The target is a WXG100 family type VII secretion target from Micrococcaceae.

Target sequence: MFELSSLRFSVESYIHSVSAMVTDVEAAHAAVNRCQIPDWKGQAKRRYDAARDEASQTMYRTQQSLHDLLACASAALRAIEDQHVRQISGLDLTGVR

Starting binder sequence: SSFFFSLLKKLGKENPKLQKFFEELYEDMKSDPSISPERAEEGREKLAIIVGALSLKEKIEKQ

The predicted pose of the binder on its target:
Amino acid sequence: MFELSSLRFSVESYIHSVSAMVTDVEAAHAAVNRCQIPDWKGQAKRRYDAARDEASQTMYRTQQSLHDLLACASAALRAIEDQHVRQISGLDLTGVR
Amino acid sequence: SSFFFSLLKKLGKENPKLQKFFEELYEDMKSDPSISPERAEEGREKLAIIVGALSLKEKIEKQ
């Protein structure tokens, strides 16, 4: 009862923070993808490109994980809101509770 | 945002294995006749971002 408003606020704050991180990780992913070096053909290029590809995959997977967290947090927020409505509706309908 | 890039660079600097990789690859760039000194320096700056991202991967995998 008393804690539903506090819990909702915490989940909303979490969603806001994770959304900001998604923006940052998307920028990092784009930056890694732009870390190409024109006109390079030597043996070291292969090592550099492999490292860049792995970094890009890491940023992409991090982005996907953050989106999964957002989906979970959004579902939790909806469940908190549904519980609040049920508590209010139960009190209104029964008059006892 | 520049905050996340700063975090990545810090993570990279704190990883001795990846710093050794960074230094080795930068020396390889400087020795590669197909890349100009100007391009090698550009590569060094970009490699710091790449190494930061790899450091993040290692932190995630340890959890």

Each effect described rests on a computed assessment of a predicted structure; nothing is measured.

Does the binder bind the target better with E42->D?

Prediction: No, about the same. Binder position 42, in helix 3, holds no lasting contact with either acidic side chain. A few contacts disappear elsewhere at no evident cost. The starting design remains the baseline, the best design so far.

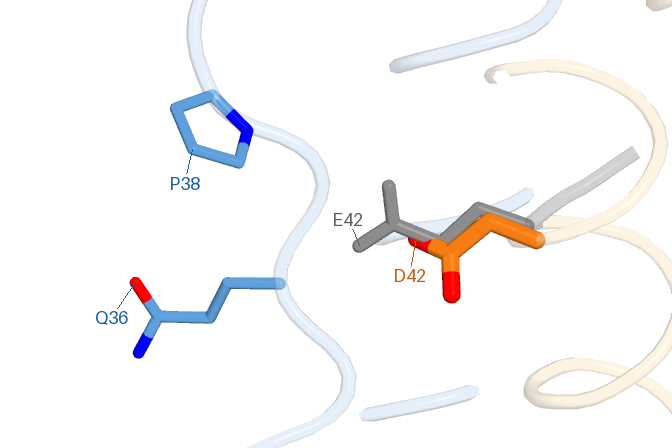
E42->D near target Q36 and P38, with the old side chain gray, the new one orange and target residues blue. These views use one predicted model apiece and draw its polar contacts as dashes; the text goes by what most predictions agree on, which may be fewer bonds.

Is a colleague right that the E42->N variant binds more poorly than the baseline?

Prediction: No, it binds more strongly. The neutral amide also lacks a steady partner, and binder E24 loses its salt bridge to target R47, so the contacts do not explain the gain. N42 joins the baseline.

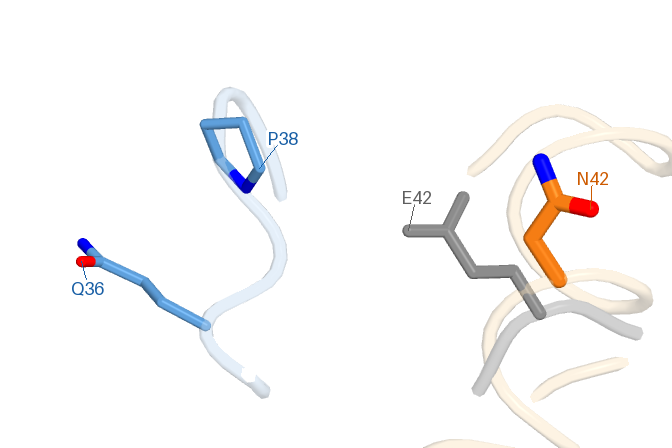
E42->N near target Q36 and P38.

Is the K46->P variant a stronger binder than the baseline?

Prediction: No, far weaker. In helix 3, binder K46 rests against target C35 and hydrogen-bonds to the backbone of Q36. Proline keeps only the C35 contact, while binder I49 and I50 lose theirs with that cysteine. Lacking a backbone NH, proline probably disturbs the helix.

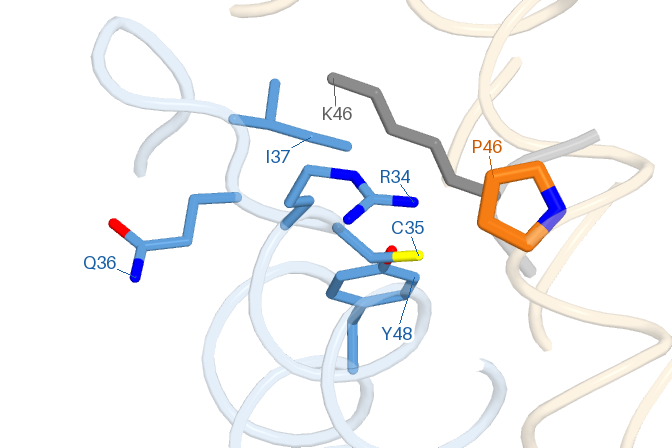
K46->P with target R34, C35, Q36, I37 and Y48.

What is the expected binding outcome of L56->F?

Prediction: Probably improved binding. Binder L56, in helix 3, touches only target M59, whereas phenylalanine also reaches T58 and T62. The broader ring plausibly covers more of this target helix, including the threonine methyl groups. Among other shifts, binder E24 regains its salt bridge to target R47. F56 is carried forward.

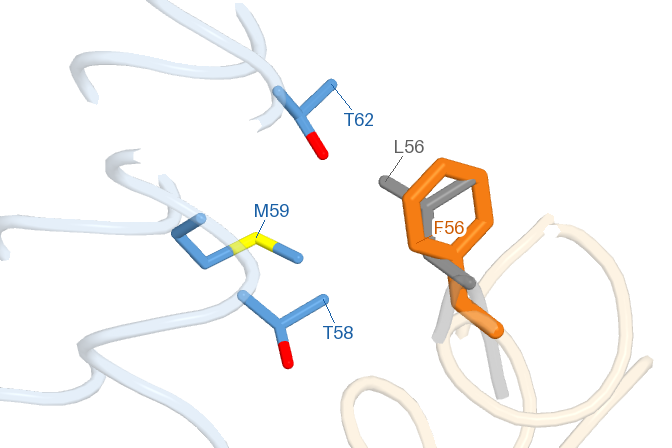
L56->F with target T58, M59 and T62.

With F4->T, does the binder become less sticky toward the target?

Prediction: Yes, less sticky. From helix 1, binder F4 spans target D24, V25, A28 and M59. Threonine meets only target A27 and A28, and seems too small to bridge the two target helices as the ring does.

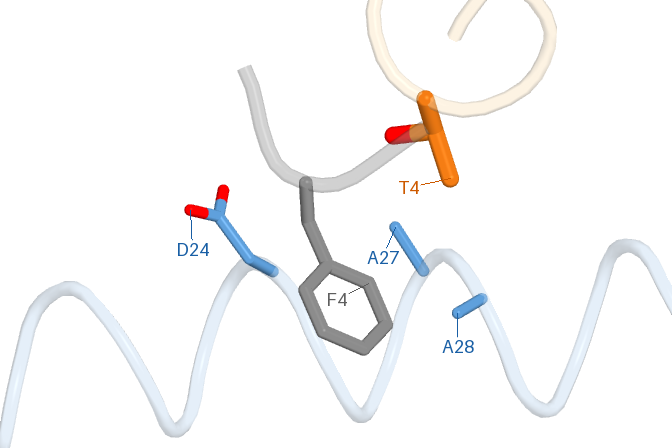
F4->T with target D24, A27 and A28, the old binder overlaid on the new pose.

Could you tell me whether K57->T improves affinity?

Prediction: No, affinity drops sharply. Binder K57, in helix 3, lies along target E54 and T58 and forms a salt bridge with E54. Threonine touches target T58 and T62 instead, and the binder shifts position. The long, positive side chain may help hold it in register.

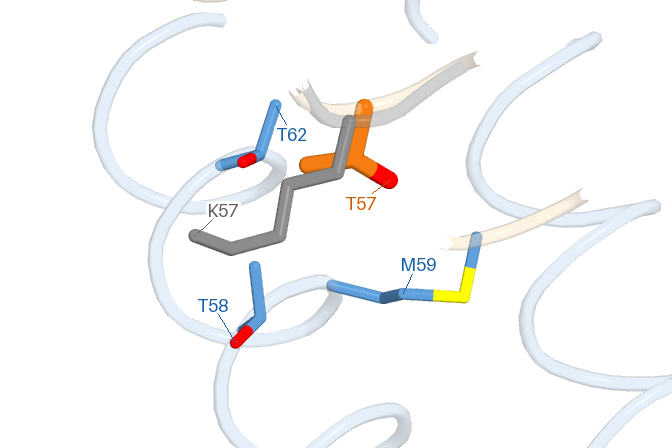
K57->T with target T58, M59 and T62, the old binder overlaid on the new pose.

Does F4->L make the binder bind better?

Prediction: No, worse. Leucine retains target D24 and A28 and adds A27, but gives up V25 and M59. Neighbouring binder F5 also loses target A27 and A28. Hydrophobic character alone apparently cannot replace the ring's reach and shape.

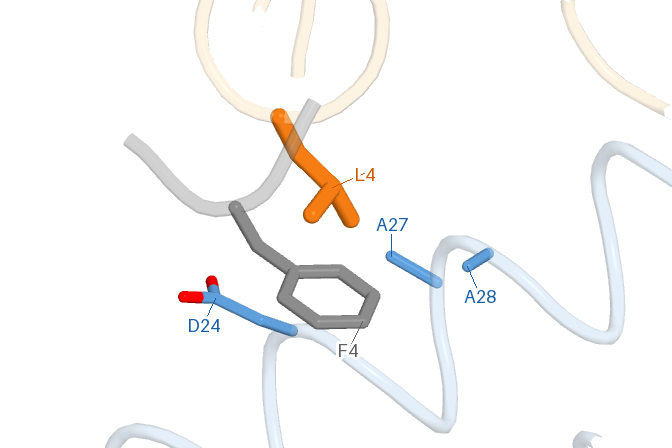
F4->L with target D24, A27 and A28, the old binder overlaid on the new pose.

Is it true, as a colleague thinks, that G43->L binds more poorly than the baseline?

Prediction: Yes, much more poorly. Binder G43, in helix 3, just grazes target I37, and leucine finds no stable contact. Binder I49 and L54 also lose target C35 and A51, respectively. Added bulk may disturb how the helix sits, though the contacts leave the cause unclear.

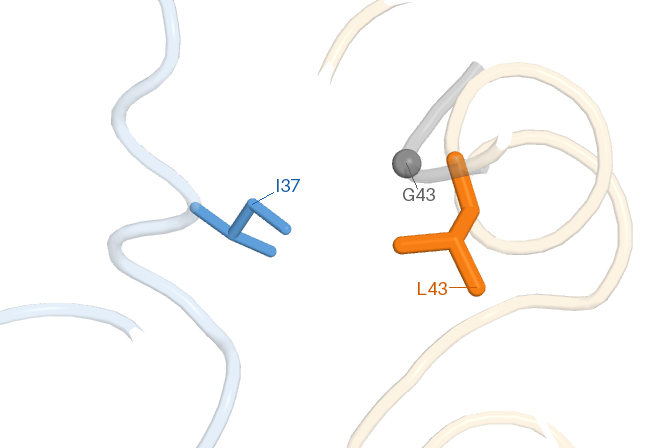
G43->L with target I37.

Is the F4->N variant a stronger binder than the baseline?

Prediction: No, much weaker. Asparagine keeps none of the ring's contacts with target D24, V25, A28 and M59, and makes no lasting replacement. A short, polar amide is likely a poor match for this largely nonpolar patch.

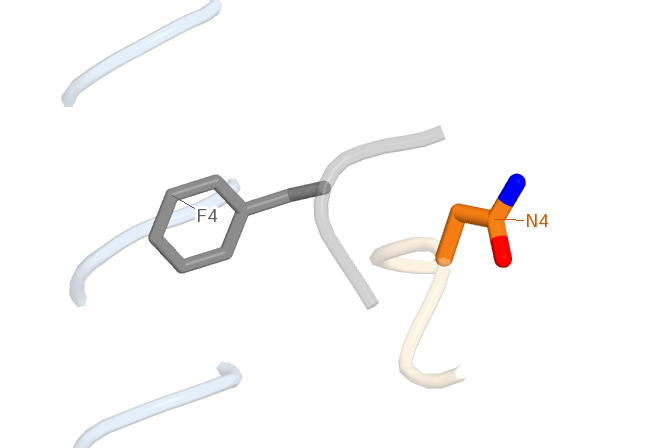
F4->N, the old binder overlaid on the new pose, with no target residue near enough to draw.

What should we expect from L25->Y?

Prediction: Probably greatly diminished binding. Binder L25, in helix 2, sits against target W40 and Y48. Tyrosine keeps both, adds target A44 and R47, and hydrogen-bonds to the backbone of R47 and Y48. However, binder F21 loses target R47, and binder L54 loses target A51. Crowding or the cost of burying a hydroxyl may outweigh the added contacts.

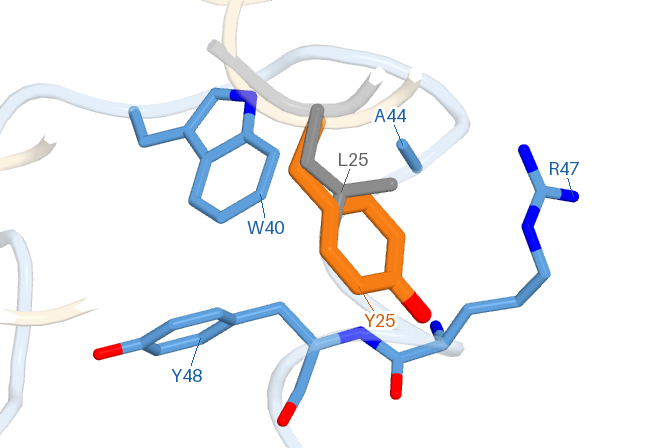
L25->Y with target W40, A44, R47 and Y48.

Does I49->L leave the binder less sticky?

Prediction: No, it becomes stickier. This helix 3 position trades target C35 for A31 and V32, and binder I50 also leaves C35. Leucine branches farther from the backbone than isoleucine, which may suit both the helix and this nonpolar surface. L49 enters the baseline.

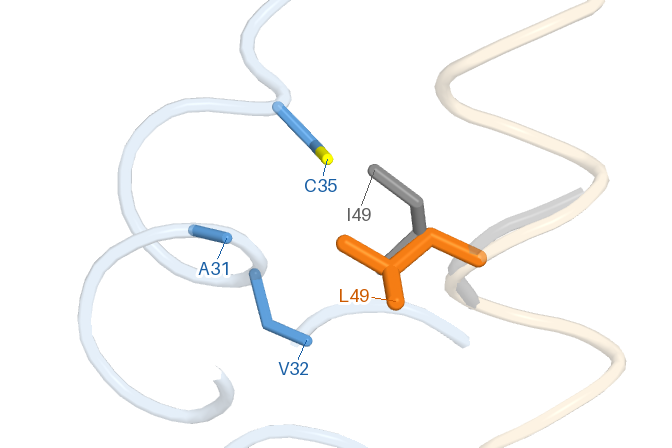
I49->L with target A31, V32 and C35.

Would you say that K46->N improves affinity?

Prediction: No, affinity is steady. Asparagine stays against target C35 and exchanges the hydrogen bond to the Q36 backbone for one to Y48, which it also leans on. The new bond may compensate, and a positive charge seems dispensable here. The baseline keeps K46.

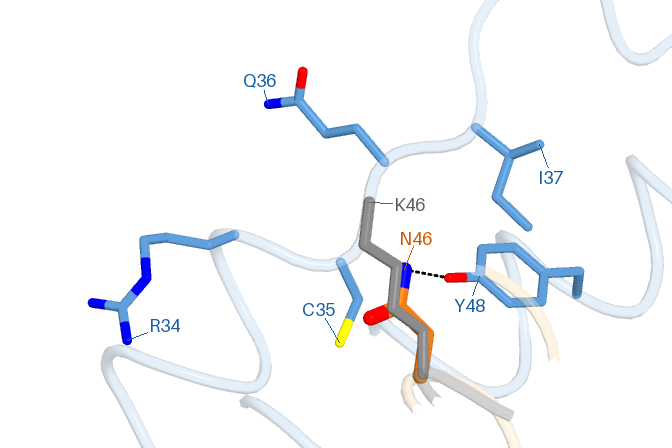
K46->N with target R34, C35, Q36, I37 and Y48.

Is binding better with F4->H?

Prediction: No, far worse. Histidine only brushes target D24 and loses V25, A28 and M59. Although aromatic, its ring is smaller and more polar than phenylalanine's, which probably keeps it from settling into this patch.

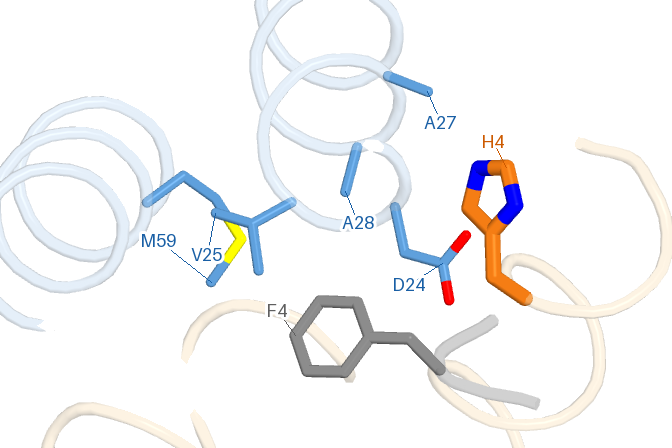
F4->H with target D24, V25, A27, A28 and M59.

A colleague suspects that D32->S weakens binding; do you agree?

Prediction: No, binding is comparable. In a binder loop, D32 touches target W40 and hydrogen-bonds to the backbone of K41. Serine hardly reaches W40, but binder S34 gains a hydrogen bond to the backbone of target D39, perhaps offsetting the loss. D32 stays.

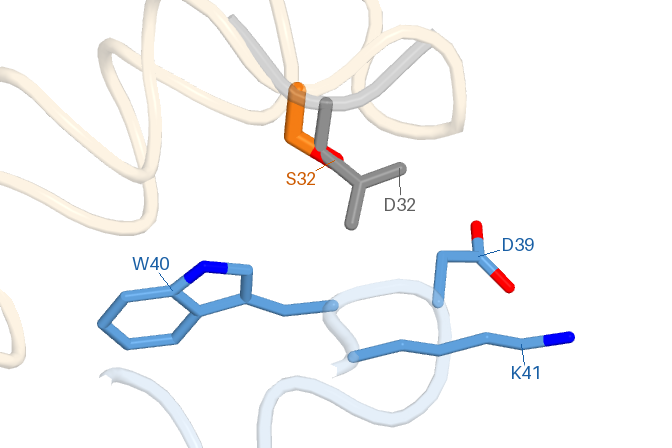
D32->S with target D39, W40 and K41.

Is the L25->V variant a stronger binder than the baseline?

Prediction: No, equivalent. Binder L25 now contacts target W40, R47 and Y48; valine keeps both aromatic partners and swaps R47 for A44. A smaller aliphatic side chain appears sufficient, but the substitution is not carried forward.

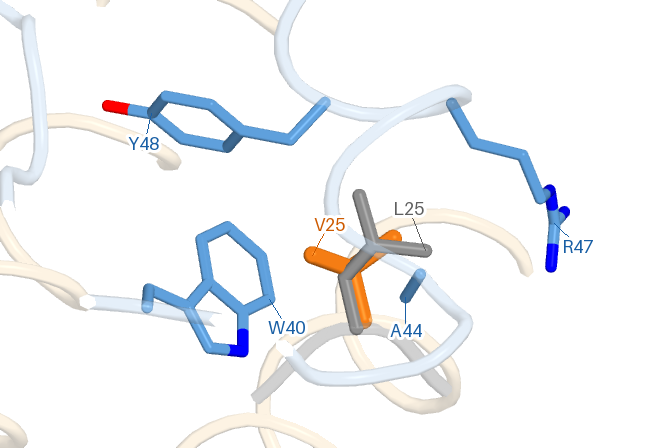
L25->V with target W40, A44, R47 and Y48.

What binding outcome is expected for F56->S?

Prediction: Probably a large loss of binding. Binder F56 covers target T58, M59 and T62. With serine, the binder cannot be placed reliably, so its contacts are unknown. Removing a broad nonpolar surface is a plausible cause.

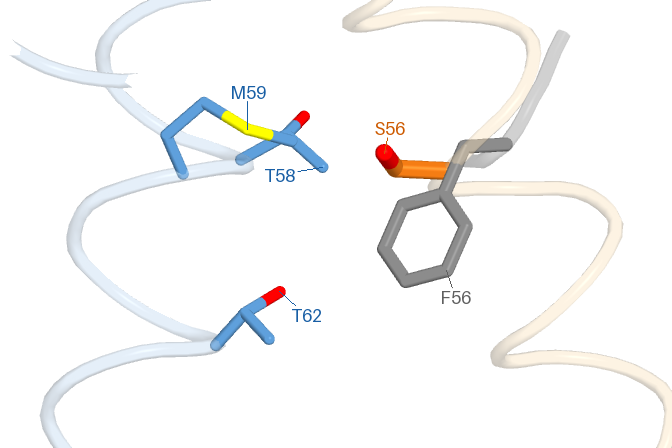
F56->S with target T58, M59 and T62, the variant overlaid on the earlier design's pose.

With L18->N, does the binder become less sticky?

Prediction: No, about equally sticky. Neither side chain at this helix 2 position engages the target consistently, which may explain why polarity is tolerated. The baseline keeps L18.

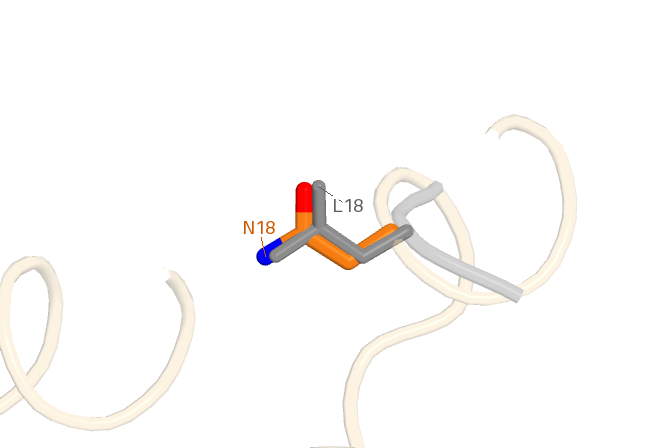
L18->N, with no target residue near enough to draw.

The best design combines E42->N, L56->F and I49->L. It is predicted to bind far better than the start, and its interface is modelled with confidence.

Final sequence: SSFFFSLLKKLGKENPKLQKFFEELYEDMKSDPSISPERAENGREKLALIVGALSFKEKIEKQ

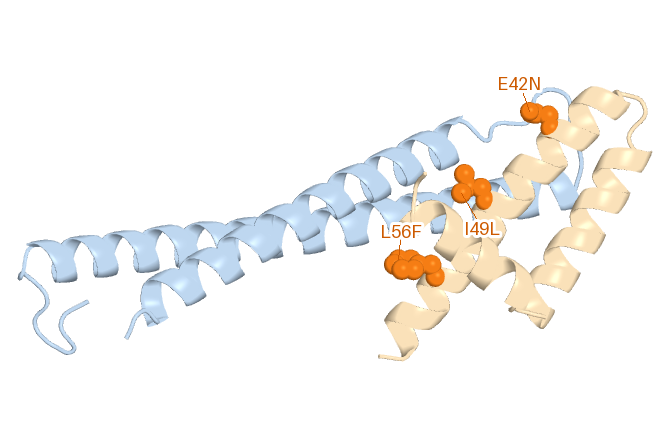
The final complex, with the target pale blue, the binder pale orange and side chains that differ from the start as orange spheres.

Against this target, the predictions favor large nonpolar rings at binder positions 4 and 56, the first spanning target V25, A28 and M59, the second covering T58, M59 and T62. They also favor leucine at 49 against target A31 and V32, lysine at 57 paired with target E54, and a modest aliphatic side chain at 25 beside target W40 and Y48. Asparagine is preferred at binder position 42 for unclear reasons, while positions 18, 32 and 46 each tolerate a small, neutral polar residue.

In the binder, the predictions argue against smaller or more polar replacements for F4, serine at 56, threonine at 57, proline at 46, and extra bulk such as tyrosine at 25 or leucine at 43.